The target is a chitinase from the NPAAA clade, possibly a single domain of it.

Target sequence: MRPQGNKPSSHNVITGGWTPSAADTNAGRLPGYDVITNIINGELECGRGPDSRVQSRIGFYQRYCQLLGVSPGNNLDCNNQAPF

Starting binder, an 80-residue minibinder: SLSLEQKARLLVRLVIRHASRAGRTISPSQAARMEKEILKQLKRAHAAGRLRFFASKLADATQRFVRTGNFKHFMRIIAQ

Predicted starting complex, target first:
């Protein structure tokens, strides 16, 4: 179950169905894999500068996208993005 | 261009490589189970136009397996 309020579904983010609010934009939350990380684990992994676990997971994601022939999109990390 | 079957096999090899770098072992029987499930989910994602979403799910599952070694949890995530 997702929290009530400002948190979008991962599906809406990755499919382009999520429009960031002004609060999201001010927090650096833009559509992309970065916000997927924030939805799943933002309190621990976002807004804290570079995190090796986050970078490793982005690497997995990019590799899998490349193999599948799909773009990973823009906005990959949440290093400077406030948690939801 | 690669078939979905070939892509599934290559994805399994990548997951095994990532796991091995972190000191995690995936047995041949686990790899076979993983390939079957990845192919199933890849076919679904391809038909739905959601390959990027599947890639994000596999990356999350891979990261959690690398950190915990929990193969059942890995399989549960990719089967969702």
């Amino acid at each position: 179950m997702r929290p009530q309020g400002n948190k979008p579904s991962s599906h809406n983010v990755i499919t382009g169905g999520w429009t960031p609010s002004a609060a999201d934009t001010n927090a650096g939350r833009l559509p992309g894999y970065d916000v997927i990380t924030n939805i799943i684990n933002g309190e621990l992994e976002c807004g804290r500068g570079p995190d090796s676990r986050v970078q490793s997971r982005i690497g997995f994601y990019q590799r899998y996208c490349q193999l599948l022939g799909v773009s990973p999109g823009n906005n990959l990390d949440c290093n400077n993005q406030a948690p939801f | 261009s690669l078939s979905l079957e070939q892509k599934a096999r290559l994805l399994v090899r990548l997951v095994i490589r990532h796991a091995s770098r972190a000191g995690r072992t995936i047995s041949p029987s686990q790899a076979a189970r993983m390939e079957k499930e990845i192919l199933k989910q890849l076919k679904r994602a391809h038909a739905a136009g959601r390959l990027r979403f599947f890639a994000s799910k596999l990356a999350d599952a891979t990261q959690r397996f690398v950190r915990t070694g929990n193969f059942k949890h890995f399989m549960r995530i990719i089967a969702q």

Every structure and every effect below is computed, not measured: a structure prediction model's view of each interface was compared with its view of the reference.

### Mutant 1: alanine 59 to tyrosine

The starting design is the first reference. Its Ala59 sits on helix 3, where the small methyl side chain rests among three aromatic residues of the target: Phe60, Tyr61 and Tyr64. The replacement puts a large aromatic ring in that spot. Predicted affinity falls sharply, and the reference stays as it is. The model no longer finds a placement it trusts, so there are no new contacts to read. The likely problem is size, with a tyrosine needing more room than a closely packed alanine leaves.

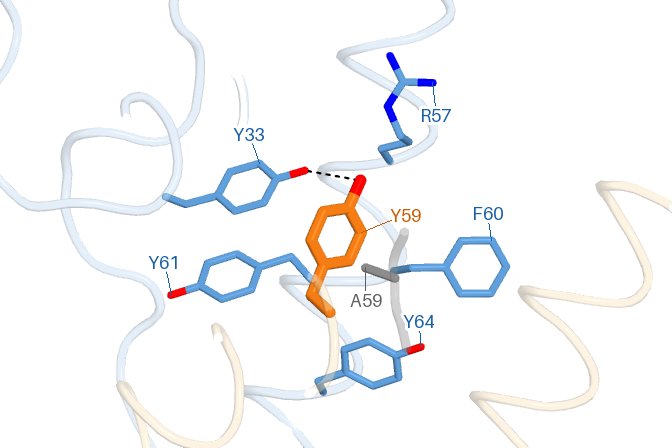
Close-up of alanine 59 to tyrosine, with the old side chain in gray, the new one in orange and the target's Tyr33, Arg57, Phe60, Tyr61 and Tyr64 in blue. Here and below, any dashes link polar atoms that lie close in one sampled model; some don't hold up in repeat predictions, and the text doesn't count them.

### Mutant 2: leucine 14 to glutamine, histidine 18 to asparagine, lysine 43 to arginine

Two of these positions face the target from helix 1: Leu14 packs against target Tyr64 and Leu67, and His18 against Phe60 and Tyr64. Lys43, on helix 2, has no lasting contact. With all three replacements in place, predicted affinity barely moves, and the reference is kept. Gln14 still lies against Tyr64 and Leu67 and adds a hydrogen bond to target Arg63, while Asn18 keeps Phe60 and hydrogen-bonds to Tyr64. Polar side chains seem tolerable here, perhaps because the target offers polar groups beside its greasy ones.

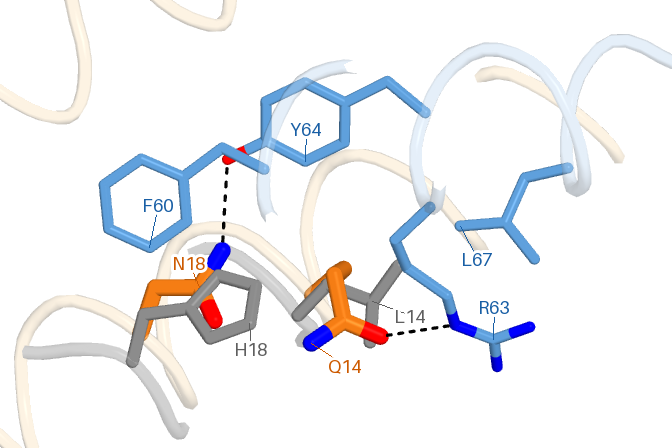
Close-up of leucine 14 to glutamine and histidine 18 to asparagine, with the target's Phe60, Arg63, Tyr64 and Leu67.

### Mutant 3: leucine 14 to glutamine, leucine 51 to alanine, arginine 67 to isoleucine

The glutamine at 14 returns, now with two replacements on helix 3. Leu51 packs on target Val70, and Arg67 lies against target Arg53, a residue of the same charge. This time predicted affinity rises, and the triple mutant becomes the new reference. Gln14 again hydrogen-bonds to Arg63, Ala51 only grazes Leu68 and Val70, and Ile67 makes no steady contact. Removing the like-charged pair at 67 may help, but the three replacements arrive together and the gain can't be assigned to any one of them.

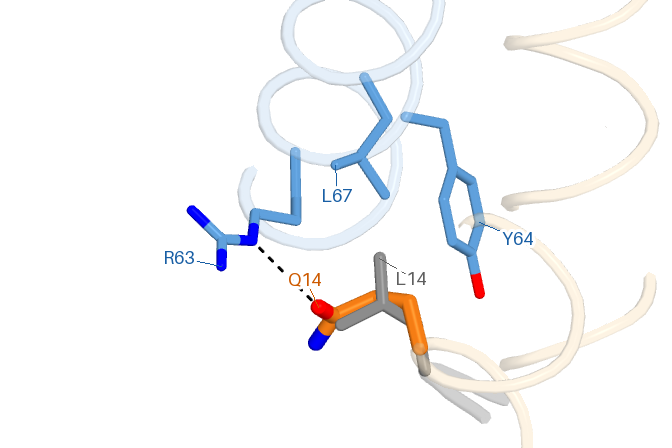
Close-up of leucine 14 to glutamine, with the target's Arg63, Tyr64 and Leu67.

### Mutant 4: leucine 11 to tyrosine, glutamine 14 to arginine, leucine 58 to aspartate

Leu11, on helix 1, packs on target Tyr64, Leu67 and Leu68. Gln14, one turn along, bonds to Arg63 and lies over Tyr64 and Leu67. Leu58, on helix 3, also packs on Tyr64. Replacing all three makes predicted affinity drop steeply, so the reference is unchanged. No dependable pose comes out, and the blame can't be divided. Still, an arginine at 14 would bring positive charge towards target Arg63, and an aspartate at 58 would put a charge where a greasy side chain had been.

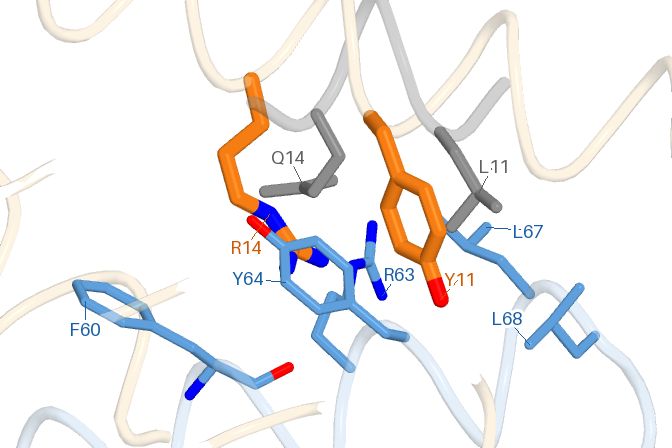
Close-up of glutamine 14 to arginine and leucine 11 to tyrosine, laid onto the earlier design's pose, with the target's Phe60, Arg63, Tyr64, Leu67 and Leu68.

### Mutant 5: leucine 10 to lysine, leucine 58 to glutamate, glutamine 63 to methionine

Leu10, on helix 1, packs on target Leu67, and Leu58 on Tyr64. Gln63, on helix 3, hydrogen-bonds to target Arg57 and to the backbone of Arg53, and packs on Arg57 and Phe60. Predicted affinity collapses with these replacements, and the reference holds. Again the model commits to no binding pose. Two leucines in greasy contacts become charged and a hydrogen-bonding side chain becomes one that can't replace those bonds; any of these could contribute, and the mutant doesn't separate them.

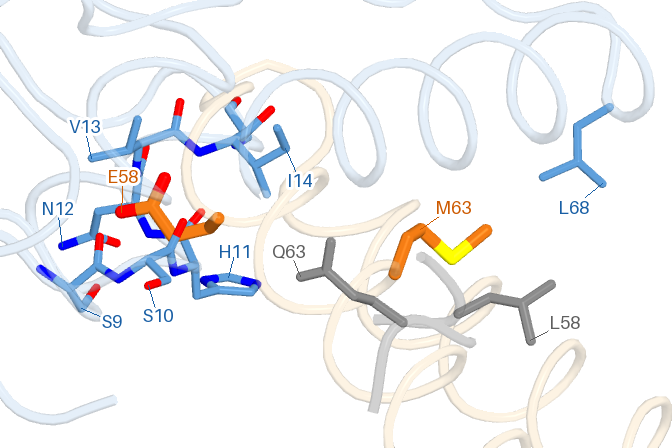
Close-up of glutamine 63 to methionine and leucine 58 to glutamate, laid onto the earlier design's pose, with target residues including His11, Ile14, Thr15 and Leu68.

### Mutant 6: leucine 11 to phenylalanine, arginine 50 to lysine, valine 66 to threonine

Leu11 packs on target Tyr64, Leu67 and Leu68. Arg50, at the start of helix 3, hydrogen-bonds to target His11 and packs on Thr15, while Val66 has no steady contact. Predicted affinity stays about level, and the reference remains. Phe11 touches the same three residues, and Lys50 keeps the bond to His11. Lys7 and Leu10 of the binder lose contacts with Leu68 and Leu67. The swaps largely preserve character, greasy for greasy at 11 and positive for positive at 50, which may be why so little changes.

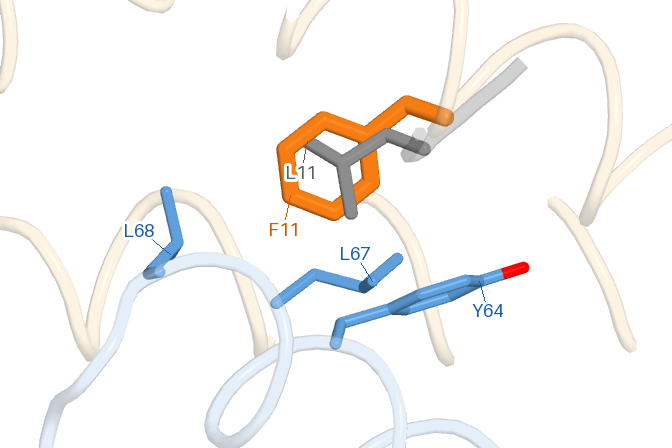
Close-up of leucine 11 to phenylalanine, with the target's Tyr64, Leu67 and Leu68.

### Mutant 7: glutamine 63 to glutamate

This single replacement tests the helix 3 glutamine that hydrogen-bonds to target Arg57 and the backbone of Arg53. It adds a negative charge at nearly the same size. Predicted affinity is essentially unchanged, so the reference stays. Glu63 forms salt bridges with Arg53 and Arg57 and still packs on Arg57 and Phe60. Opposite charges suit each other, but here the salt bridges may simply stand in for the hydrogen bonds they replace.

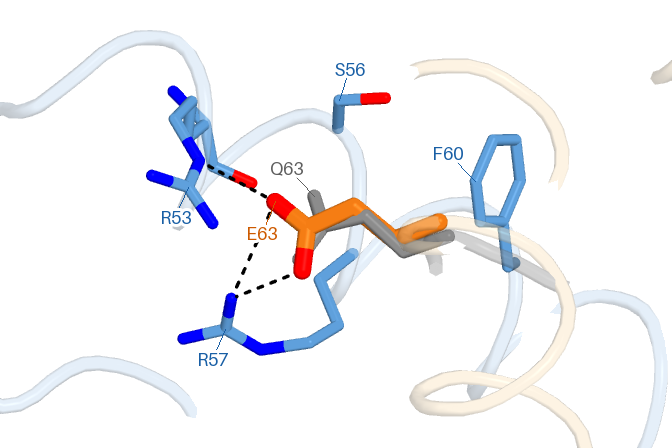
Close-up of glutamine 63 to glutamate, with the target's Arg53, Ser56, Arg57 and Phe60.

### Mutant 8: arginine 52 to tryptophan

Arg52, near the start of helix 3, lies against target Ile14, Tyr61 and Pro72, and its side chain hydrogen-bonds to the backbone of Ser71. Tryptophan gives up the charge for a broad aromatic surface. Predicted affinity comes out roughly even, and the reference is not replaced. Trp52 now packs on target Ile36, and the bond to Ser71 is gone. A new greasy contact may be making up for the lost polar one.

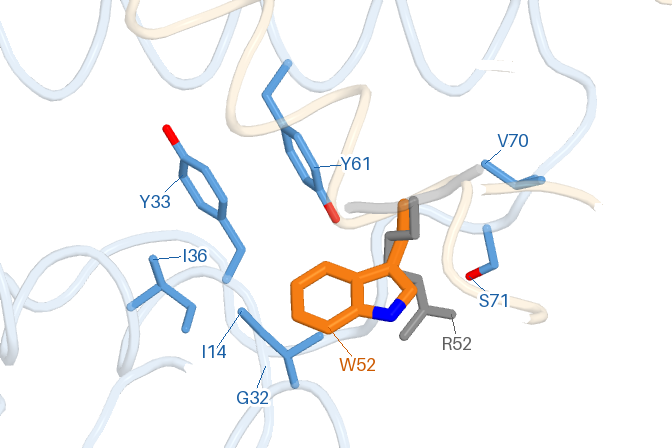
Close-up of arginine 52 to tryptophan, with the target's Ile14, Tyr33, Ile36, Tyr61, Val70 and Ser71 among the residues drawn.

### Mutant 9: serine 56 to aspartate

Ser56, in the middle of helix 3, packs on target Tyr33 and Tyr61. The replacement is slightly larger and negatively charged. Predicted affinity rises, and Asp56 is carried forward in the new reference. It hydrogen-bonds to Tyr61 and packs on Ile14. The whole binder also shifts: Arg17 now reaches Phe60, and His18 touches Arg57 and bonds to Tyr64, while Lys7 lets go of Leu68. An acidic group is a good partner for a tyrosine hydroxyl, though the shift means that the new bond may not be the whole story.

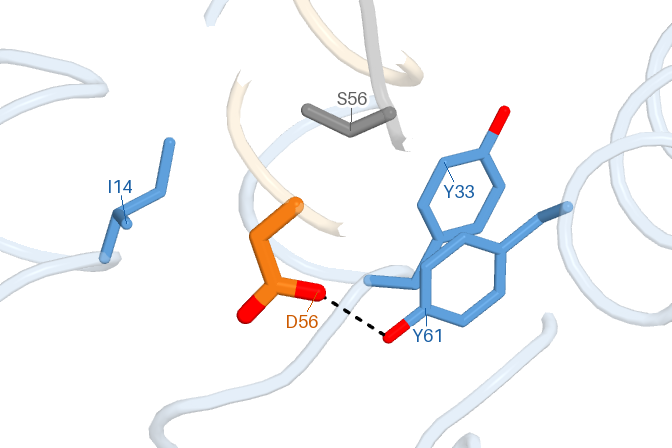
Close-up of serine 56 to aspartate, with the target's Ile14, Tyr33 and Tyr61.

### Mutant 10: alanine 51 to aspartate

Ala51, at the start of helix 3, sits at the fringe of the interface, just within reach of target Leu68 and Val70. Aspartate brings a charge to this edge. Predicted affinity rises again, and this mutant becomes the reference. Asp51 has the same marginal contacts as the alanine, while Asp60, further along the helix, now packs on target Ile14. These contacts don't account for the gain.

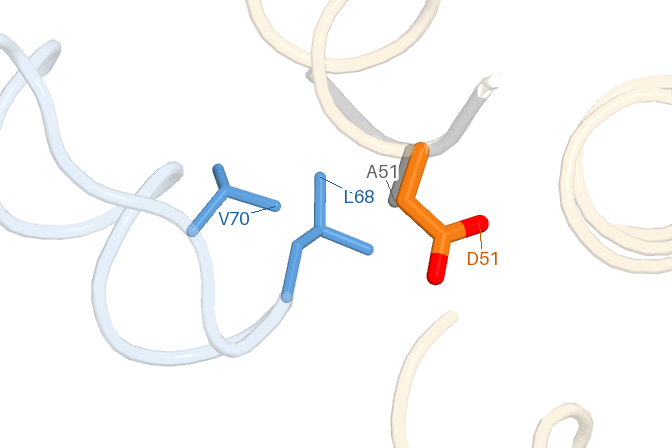
Close-up of alanine 51 to aspartate, with the target's Leu68 and Val70.

### Mutant 11: isoleucine 16 to valine

Ile16 is on helix 1 but has no steady contact with the target. The replacement trims it by one carbon. Predicted affinity is flat, and the reference stands. Val16 has no steady target contact either, so a small change between two greasy side chains away from the interface plausibly has little to act on.

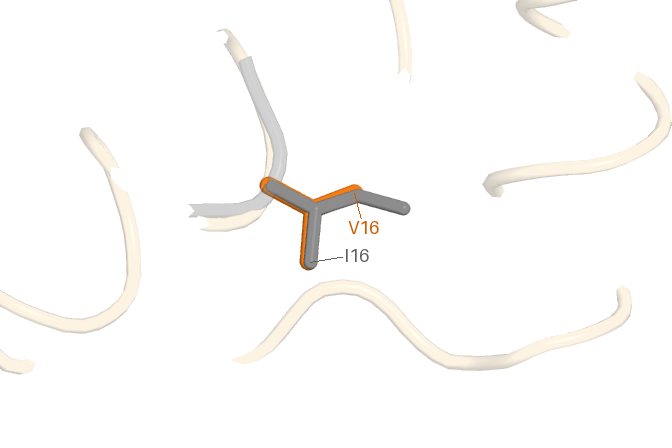
Close-up of isoleucine 16 to valine, with no target residue near enough to be drawn.

### Mutant 12: leucine 58 to tyrosine

Here position 58 changes alone. Leu58 packs on target Tyr64 from helix 3, and tyrosine offers a larger, aromatic side chain. Predicted affinity falls, and the reference keeps its leucine. Tyr58 still packs on Tyr64, but Val15 and Ala59 of the binder both lose their contacts with that residue. The bulkier ring is probably taking space that its neighbors had shared.

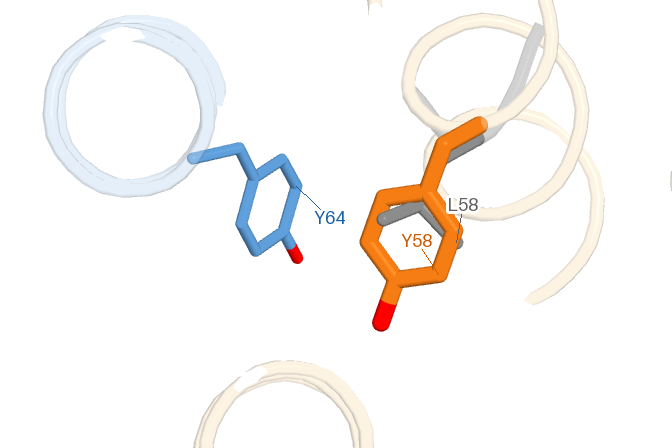
Close-up of leucine 58 to tyrosine, with the target's Tyr64.

### Mutant 13: arginine 17 to isoleucine

In the current reference, Arg17 on helix 1 packs on target Phe60. Isoleucine removes the charge and shortens the side chain. Predicted affinity hardly changes, so the reference is retained. Ile17 still packs on Phe60, although nearby Arg21 loses its own contact there. The charge at 17 seems to matter little when a greasy side chain can cover the same ring.

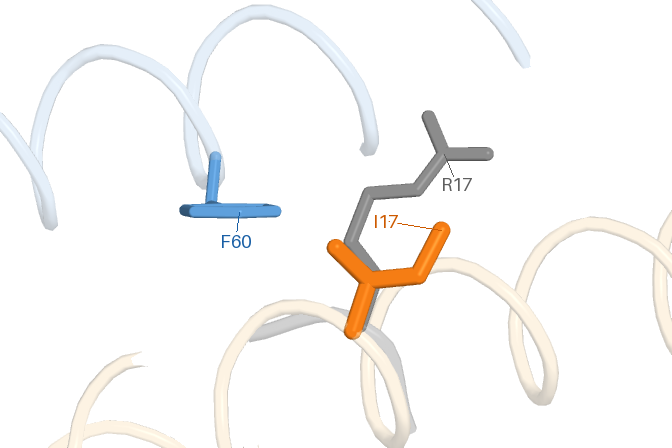
Close-up of arginine 17 to isoleucine, with the target's Phe60.

### Mutant 14: glutamine 14 to phenylalanine, arginine 52 to serine, aspartate 56 to glutamate

Gln14 packs on target Arg63 and Tyr64, Arg52 packs on Val70 and bonds to the backbone of Ser71, and Asp56 packs on Ile14 and bonds to Tyr61. Predicted affinity falls a long way with all three replaced, and the reference survives. Phe14 packs on Arg63 and Leu67, Ser52 has only marginal contacts, and Glu56 packs on Tyr33, Ile36 and Tyr61. Serine is probably too short to do arginine's job, but the share of each replacement in the loss is unknown.

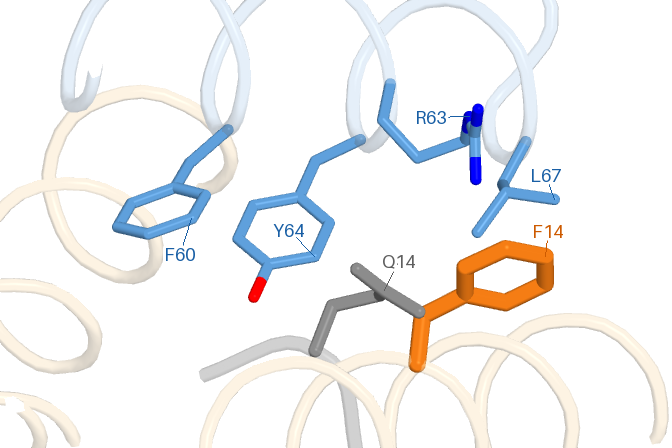
Close-up of glutamine 14 to phenylalanine, with the target's Phe60, Arg63, Tyr64 and Leu67.

### Mutant 15: lysine 57 to methionine

Lys57, on helix 3, comes only marginally close to target Ile14. Methionine is similar in length but uncharged. Predicted affinity stays put, as does the reference. Met57 has the same slight contact with Ile14, which suggests that the lysine's charge does little for binding here.

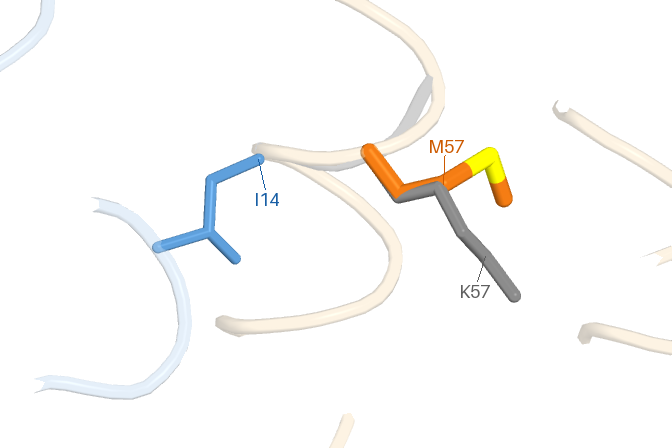
Close-up of lysine 57 to methionine, with the target's Ile14.

### Mutant 16: glutamine 63 to glycine

In the current reference, Gln63 hydrogen-bonds to target Tyr33, Thr37 and Arg57, and packs on Thr37, Ile40 and Arg57. Glycine removes the side chain entirely. Predicted affinity plunges, and the reference is kept. Gly63 has only a faint contact with Phe60, and on helix 1 Arg17 and His18 lose contacts with Phe60, Arg57 and Tyr64. With no side chain, position 63 can't make those hydrogen bonds, which probably explains much of the loss.

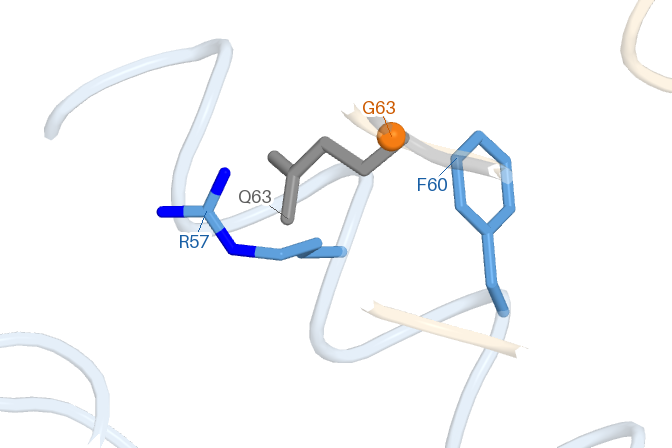
Close-up of glutamine 63 to glycine, the old binder laid onto the new pose, with the target's Arg57 and Phe60.

### The best design

Mutant 10 is the best of the series, with predicted affinity far above the starting design's. It carries glutamine 14, aspartate 51, aspartate 56 and isoleucine 67.

Final binder: SLSLEQKARLLVRQVIRHASRAGRTISPSQAARMEKEILKQLKRAHAAGRDRFFADKLADATQRFVITGNFKHFMRIIAQ

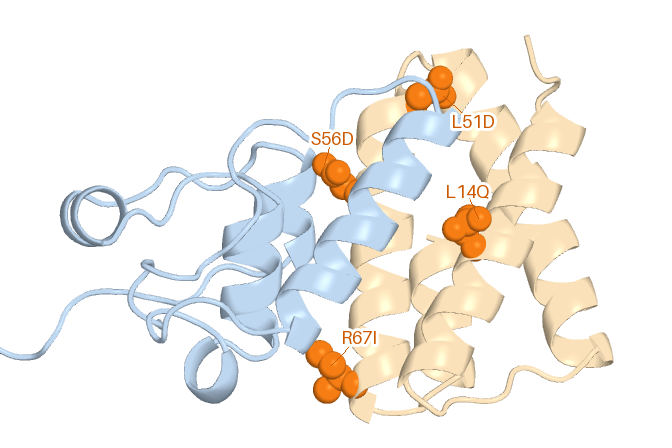
The whole final complex, target in pale blue and binder in pale orange, with the side chains that differ from the start as orange spheres.

### What this target wants from a binder

The predictions favor two binder helices, 1 and 3, laid around the target's Phe60, Tyr61 and Tyr64. Leu10, Leu11 and Leu58 supply greasy contacts to Tyr64, Leu67 and Leu68. Position 11 appears to accept phenylalanine, but 58 does best as leucine: tyrosine alone lowers the prediction, and both mutants with an acid there fail badly, though in mixed company. Position 59 should stay small.

Position 63 needs a side chain that can bond to the target's polar and positively charged groups. Glutamine and glutamate both serve, while glycine is very costly. At 56, aspartate beats serine, pairing with Tyr61. Position 14 suits glutamine beside Arg63; arginine and phenylalanine appear only in failed combinations, so the doubt about them remains. Arginine 52 can give way to tryptophan, while serine there is untested on its own.

Aspartate at 51 is favored for reasons the contacts don't show, and isoleucine at 67 comes with a gain it shares with two other replacements. Positions 16, 17 and 57 have little influence in the swaps tried. Above all, avoid extra bulk at the crowded center of helix 3, and be wary of charges in place of the leucines.